# Mutating a minibinder against a Streptococcus thermophilus acetoin utilization protein

Target, a truncated acetoin utilization protein: MTKFLELLQIKMYSMLFLEISGYGQDGIRIGLEVPDNPHVLEKIANLISSENLNIERTIVAPKTDPMLCVELQVEGDVEPEHLKEVFVEAGVTVTEIAETEAKELD

Starting minibinder, 77 residues: DPELDELFRLIEQLTDMIQSGRATLGQLQSKMSRAKKLLAKAQRRAKKSGDQNFRNKVTIYGKNLTYLNRRVEEIAN

The site comprises a target helix running from P38 to S49, nearby loop residues including D36, and strand residues including I55, T58, V60 and L68. Binder helix 1 sits against target P38 and H39, while binder helix 3 lies along both the helix and the strands. All structures and outcomes here come from comparing computed models, not from measurement.

## 1. T15R and Y67I

Predicted affinity for the T15R/Y67I variant drops sharply from that of the starting design, the current lead. In helix 1, R15 keeps the contact with target P38 and hydrogen bonds to the backbone of target D36, while binder Q19 loses its bond there. In helix 3, I67 retains target V60 but gives up the tyrosine's hydrogen bond to target D36 and its contacts with target P62 and L68. That shorter reach may be costly, though the two effects cannot be separated.

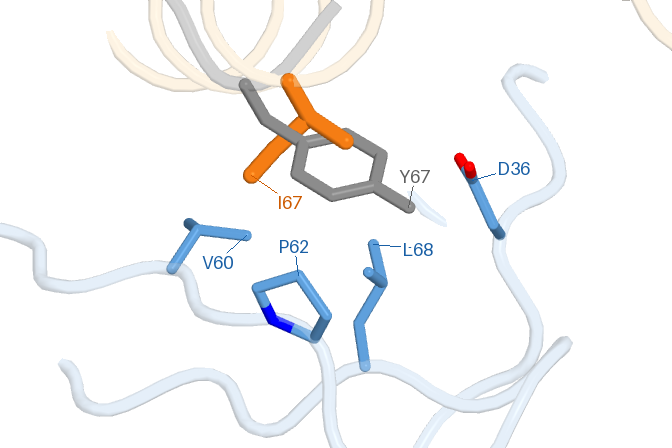
Y67I near target D36, V60, P62 and L68, with the old side chain gray, the new one orange and target residues blue. Only one of the repeated predictions is pictured each time, with dashes for its possible hydrogen bonds; the text goes by what most predictions agree on, which may be fewer bonds.

## 2. E12D

The binder bearing E12D is predicted to engage the target far less tightly than the current lead does. E12 in helix 1 rests against target H39 and hydrogen bonds to it. Aspartate, one methylene shorter, only grazes target P38 and H39, perhaps leaving a charge at the interface without a partner.

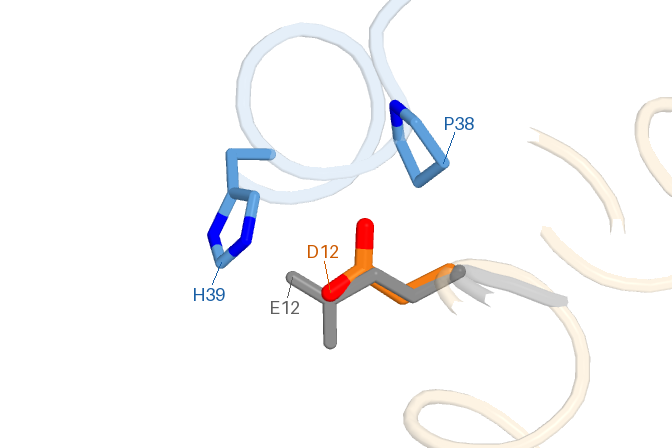
E12D beside target P38 and H39.

## 3. N64V

The modelled interaction between the target and the N64V variant suffers badly. N64 in helix 3 lies against target L41, whereas the variant has no reliably predicted binding mode. A short, beta-branched side chain may suit this helical position poorly.

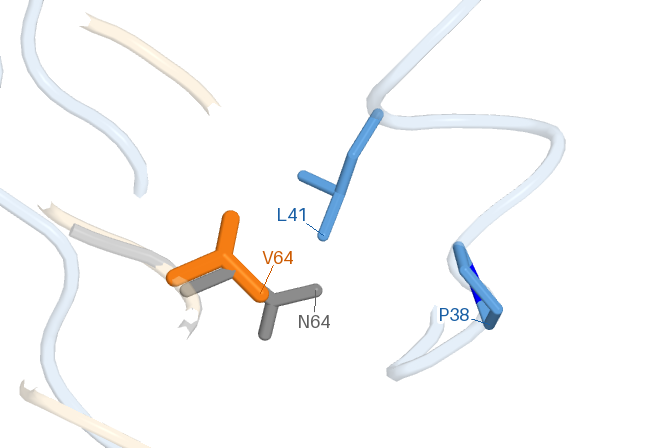
N64V with target P38 and L41.

## 4. K57Y

There is reason to expect that K57Y makes binding much weaker. K57 in helix 3 forms a salt bridge with target E42, which a neutral tyrosine cannot do. The variant's placement is too uncertain to show whether lost charge or added bulk matters more.

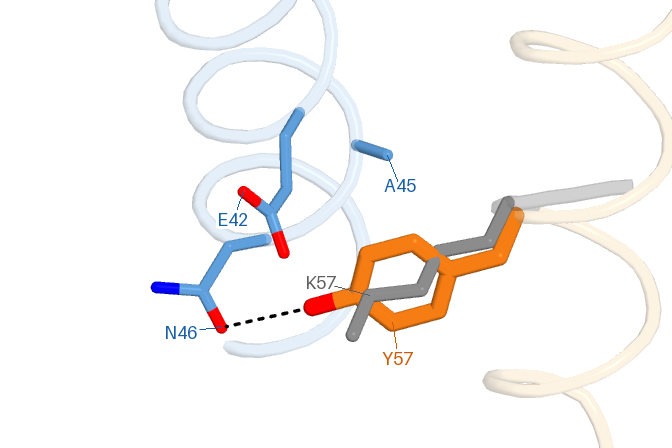
K57Y near target E42, A45 and N46.

## 5. Q52M and I60L

The binder is changed by Q52M and I60L, and the predicted result is enhanced binding. M52 stays against target N52, L53 and N54, without the glutamine's hydrogen bonds. L60, midway along helix 3, keeps target L41 and I44 and exchanges target A45 and I55 for T58. Binder K57 switches from target E42 to N46, and binder Y61 loses its hydrogen bond to target E42.

Leucine may better fit the largely nonpolar surface between target helix and strands, but neither mutation is tested alone. Both carry forward in the new lead.

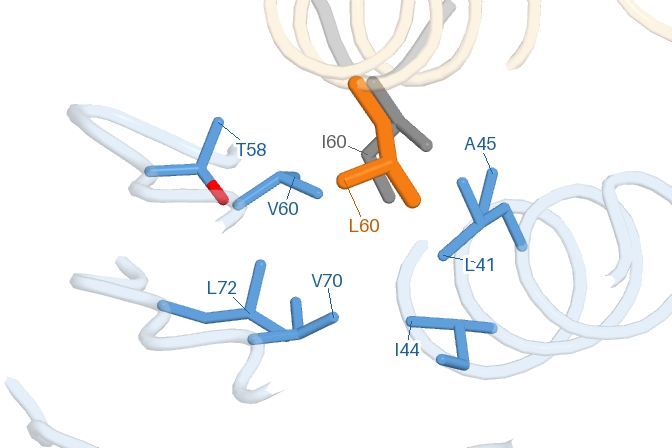
I60L among target L41, I44, A45, T58, V60, V70 and L72.

## 6. E12T and Y61R

Predicted affinity for the E12T/Y61R variant falls far below that of the current lead. T12 loses the hydrogen bond to target H39 and only brushes target P38. In helix 3, R61 turns a packing contact with target E42 into a salt bridge, and binder K57 also moves to that glutamate from target N46. The new charge pairs evidently do not offset the cost, which could come from either mutation.

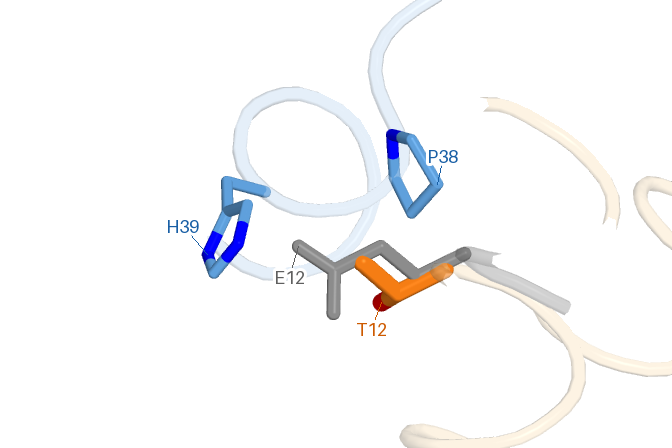
E12T beside target P38 and H39.

## 7. L60F

The binder bearing L60F is expected to hold the target much less tightly than the current lead does. L60 nestles against target L41, I44 and T58, but the variant cannot be placed with confidence. A rigid aromatic ring is plausibly too large for this space.

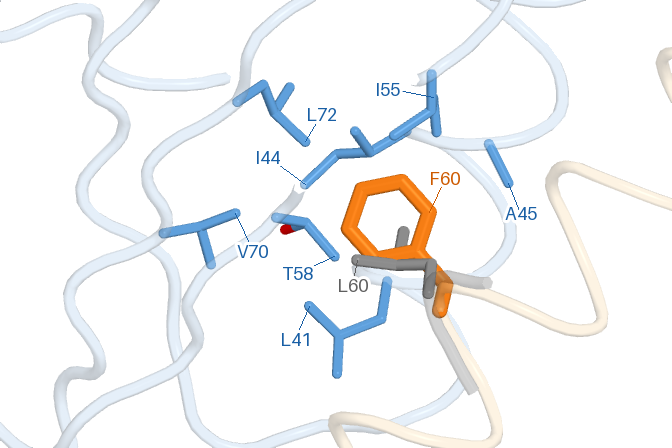
L60F among target L41, I44, A45, I55 and T58.

## 8. E12I and T15N

The computed interaction with the target suffers heavily in the E12I/T15N variant. In the lead, E12 hydrogen bonds to target H39 and T15 leans on target P38. The variant yields no dependable complex, so contacts cannot assign the loss to either helix 1 mutation.

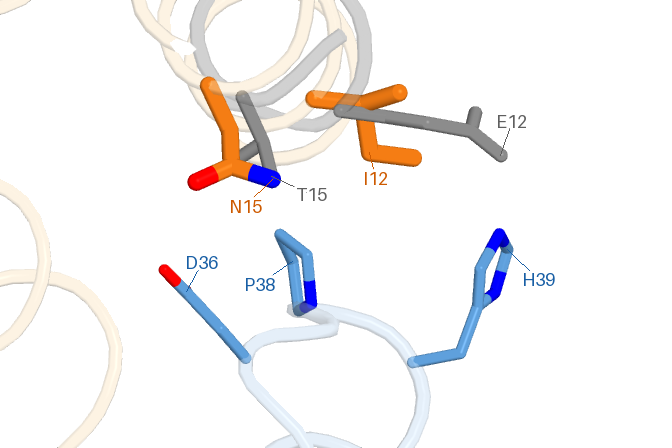
E12I and T15N near target D36, P38 and H39.

## 9. N53Y

N53Y can be expected to make binding weaker. N53, early in helix 3, hydrogen bonds to target N46 and S49. Tyrosine lies over target N46, S49 and S50 without those bonds, and binder K57 shifts from target N46 to E42. This polar patch appears to prefer a small hydrogen-bonding partner to a broad ring.

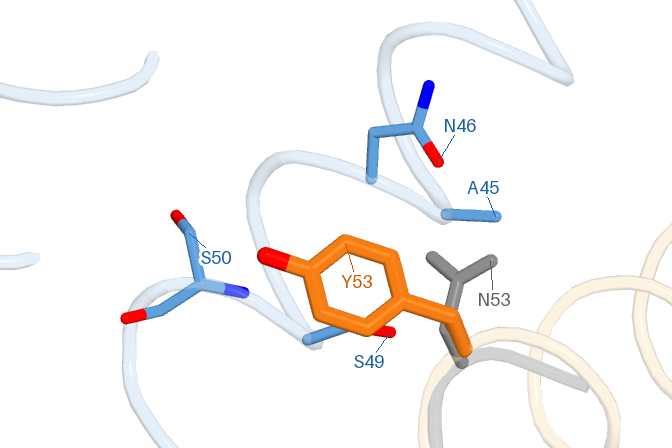
N53Y beside target A45, N46, S49 and S50.

## 10. L60V

With L60V, what follows in the model is impaired binding. The binder's valine touches target L41 and A45 but misses target I44 and T58, which leucine reaches. Binder Y61 gains a hydrogen bond to target E42, while binder K57 loses its bond to target N46. Valine probably underfills the space that phenylalanine seems to crowd.

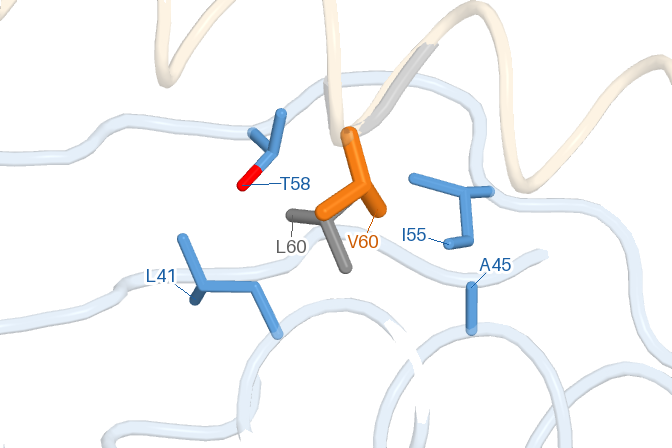
L60V with target L41, A45, I55 and T58, the old binder overlaid on the new pose.

## 11. I11K

Predicted affinity for the I11K variant goes down steeply. I11 in helix 1 offers a nonpolar surface to the ring of target P38. Lysine would bring a charge to that contact, a likely penalty, although no trustworthy arrangement emerges to confirm it.

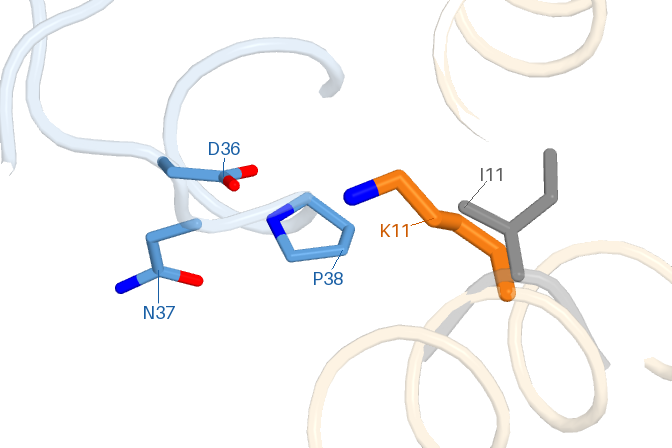
I11K near target D36, N37 and P38, the variant overlaid on the earlier design's pose.

## 12. N56Q

The binder bearing N56Q is modelled as engaging the target far less tightly than the current lead. N56 in helix 3 hydrogen bonds to target S49 and to the backbone of target L53 and I55, and also rests against the latter. The variant's position is unresolved. Glutamine has the same amide, which suggests that this network depends on side-chain length.

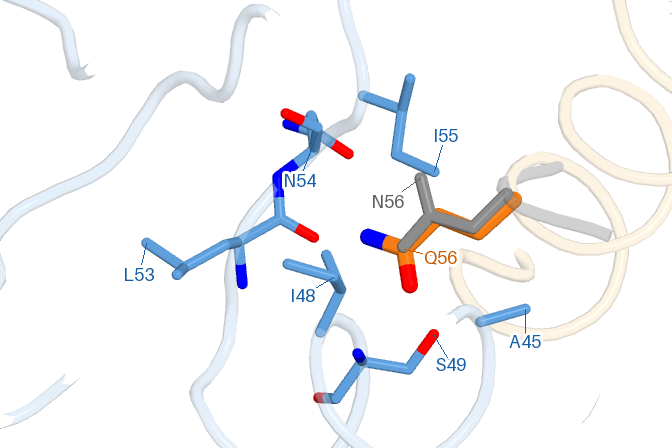
N56Q near target S49, L53, N54 and I55, the variant overlaid on the earlier design's pose.

## 13. N64Y

The predicted interaction between the target and the N64Y variant benefits. Where N64 touches only target L41, Y64 spans target D36, P38, L41 and L68 and hydrogen bonds to the aspartate. Target D36 also gains a hydrogen bond and packing from binder Y67, and a salt bridge from binder R71.

Tyrosine seems to supply what valine could not: a ring long enough to cover the nonpolar patch, with a hydroxyl for its polar edge. N64Y joins Q52M and I60L in the current lead.

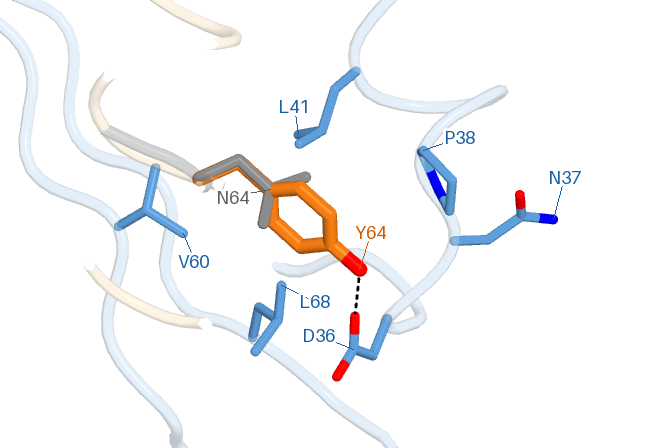
N64Y among target D36, P38, L41 and L68.

## 14. Y61I

There is reason to expect weaker binding from Y61I. Y61 lies against target E42, whereas I61 leaves it and scarcely reaches target P38. Binder K57 picks up a salt bridge to target E42 and a contact with target A45, apparently too little to replace the ring's packing.

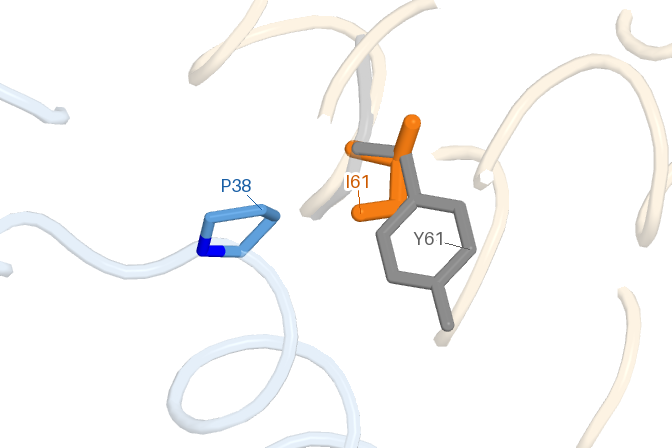
Y61I with target P38, the old binder overlaid on the new pose.

## 15. F8N and T59Y

The binder is changed by F8N and T59Y, and a large impairment is predicted. F8 in helix 1 covers target P38, H39 and E42, while N8 keeps only the proline. Y59 in helix 3 retains target I55 and adds target R57 and T58, bonding to the latter's backbone. Among other shifts, binder L60 loses target L41 and binder K63 loses target V60. Either the missing phenyl ring or a disturbed helix 3 could be responsible.

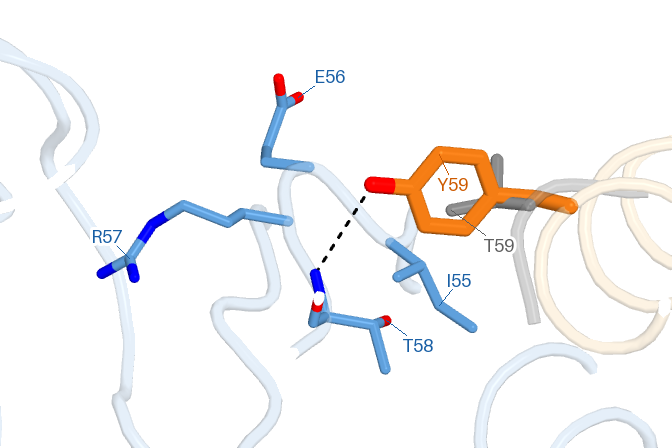
T59Y along target I55, E56, R57 and T58.

## 16. E12V

Predicted affinity for the E12V variant stays about the same. V12 gives up the hydrogen bond and packing with target H39 and settles against target P38. The bond is therefore dispensable in this lead, perhaps because valine makes a nonpolar contact that aspartate and threonine hardly made in earlier backgrounds. The lead keeps E12.

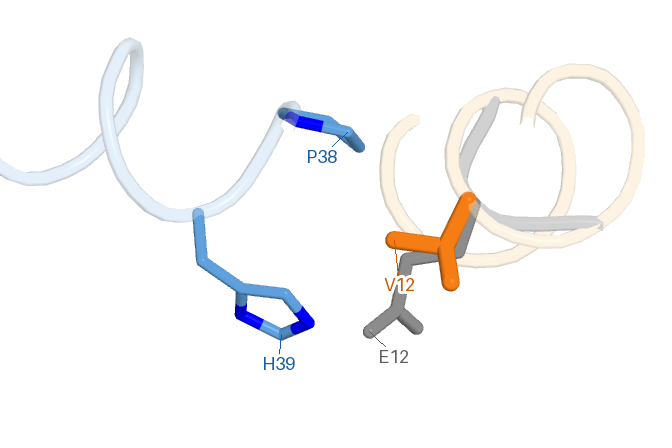
E12V beside target P38 and H39, the old binder overlaid on the new pose.

## 17. K63E

The binder bearing K63E is predicted to engage the target about as tightly as the current lead does. Both side chains extend from helix 3 to target T58 and V60, and glutamate adds target I59. Tolerance of the reversed charge suggests that the contact relies on the aliphatic stem. K63 is retained.

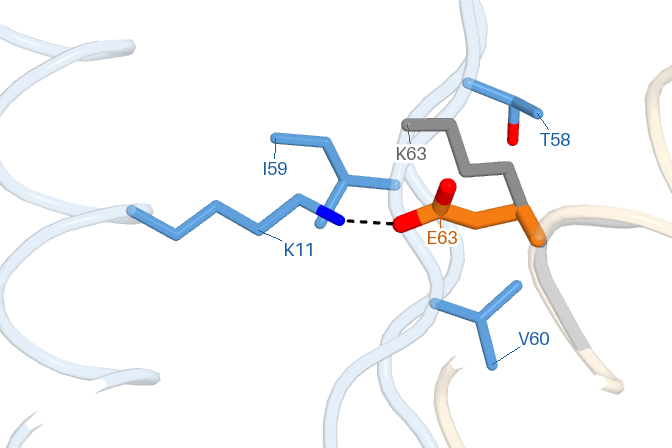
K63E near target K11, T58, I59 and V60, the old binder overlaid on the new pose.

## 18. M52I

The modelled interaction is essentially unaffected by M52I. M52 touches target N52 and L53, while I52 touches target S49 and N52. One modest contact seems to substitute for another at this end of helix 3, and the lead keeps M52.

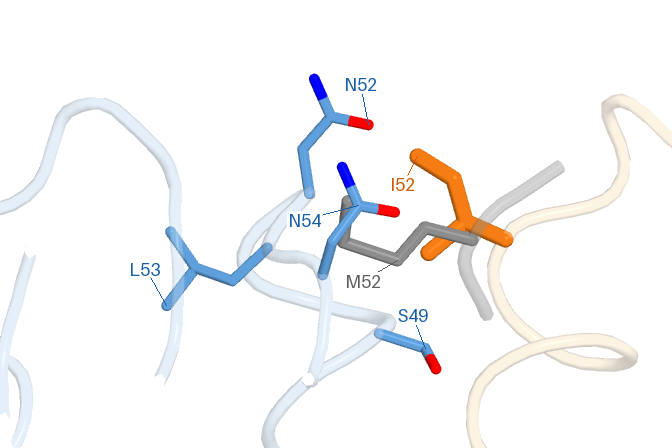
M52I beside target S49, N52, L53 and N54.

## 19. N56Q and L60A

N56Q and L60A together are expected to make binding much weaker. They alter the amide that bonds to target S49, L53 and I55 and truncate the leucine that contacts target L41, I44, A45 and T58. No credible bound structure results. N56Q alone is already very damaging in an earlier lead, so alanine's share is unknown.

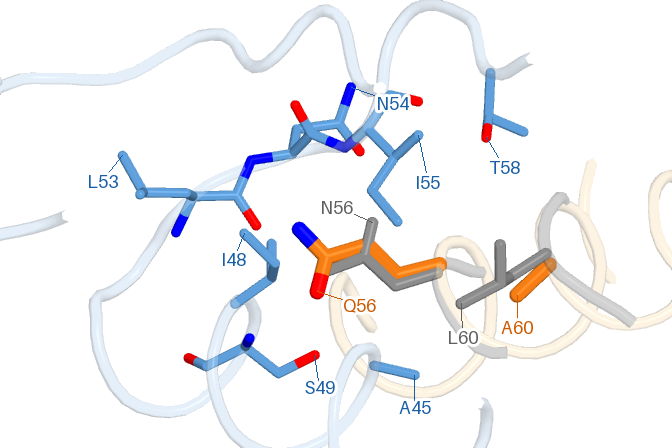
N56Q and L60A near target A45, S49, L53, I55 and T58, the variant overlaid on the earlier design's pose.

## The final design and what the target favors

The best design by predicted binding carries Q52M, I60L and N64Y: DPELDELFRLIEQLTDMIQSGRATLGQLQSKMSRAKKLLAKAQRRAKKSGDMNFRNKVTLYGKYLTYLNRRVEEIAN

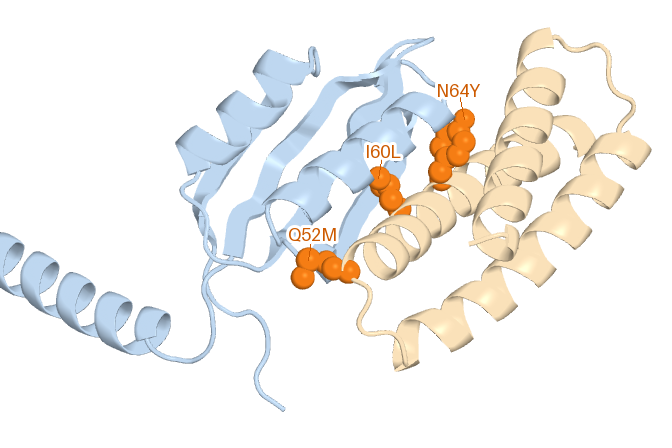
The final complex, with the target pale blue, the binder pale orange and side chains that differ from the start as orange spheres.

The predictions favor a binder anchored by helix 3. Position 60 suits leucine, set between the target's helix and strands, over smaller valine or bulkier phenylalanine. Position 64 suits tyrosine, which covers target P38, L41 and L68 and joins binder Y67 and R71 around target D36. Asparagines at binder positions 53 and 56 supply short hydrogen-bonding groups around target S49, and binder K57 and Y61 are best kept facing target N46 and E42.

On helix 1, the models favor nonpolar cover for target P38, provided by I11 and probably F8. There is some latitude in the final binder, where valine at 12, isoleucine at 52 or glutamate at 63 each changes little. The changes to avoid are lysine at 11, aspartate at 12, a longer amide at 56, tyrosine at 53 or 57, isoleucine at 61 and valine at 64.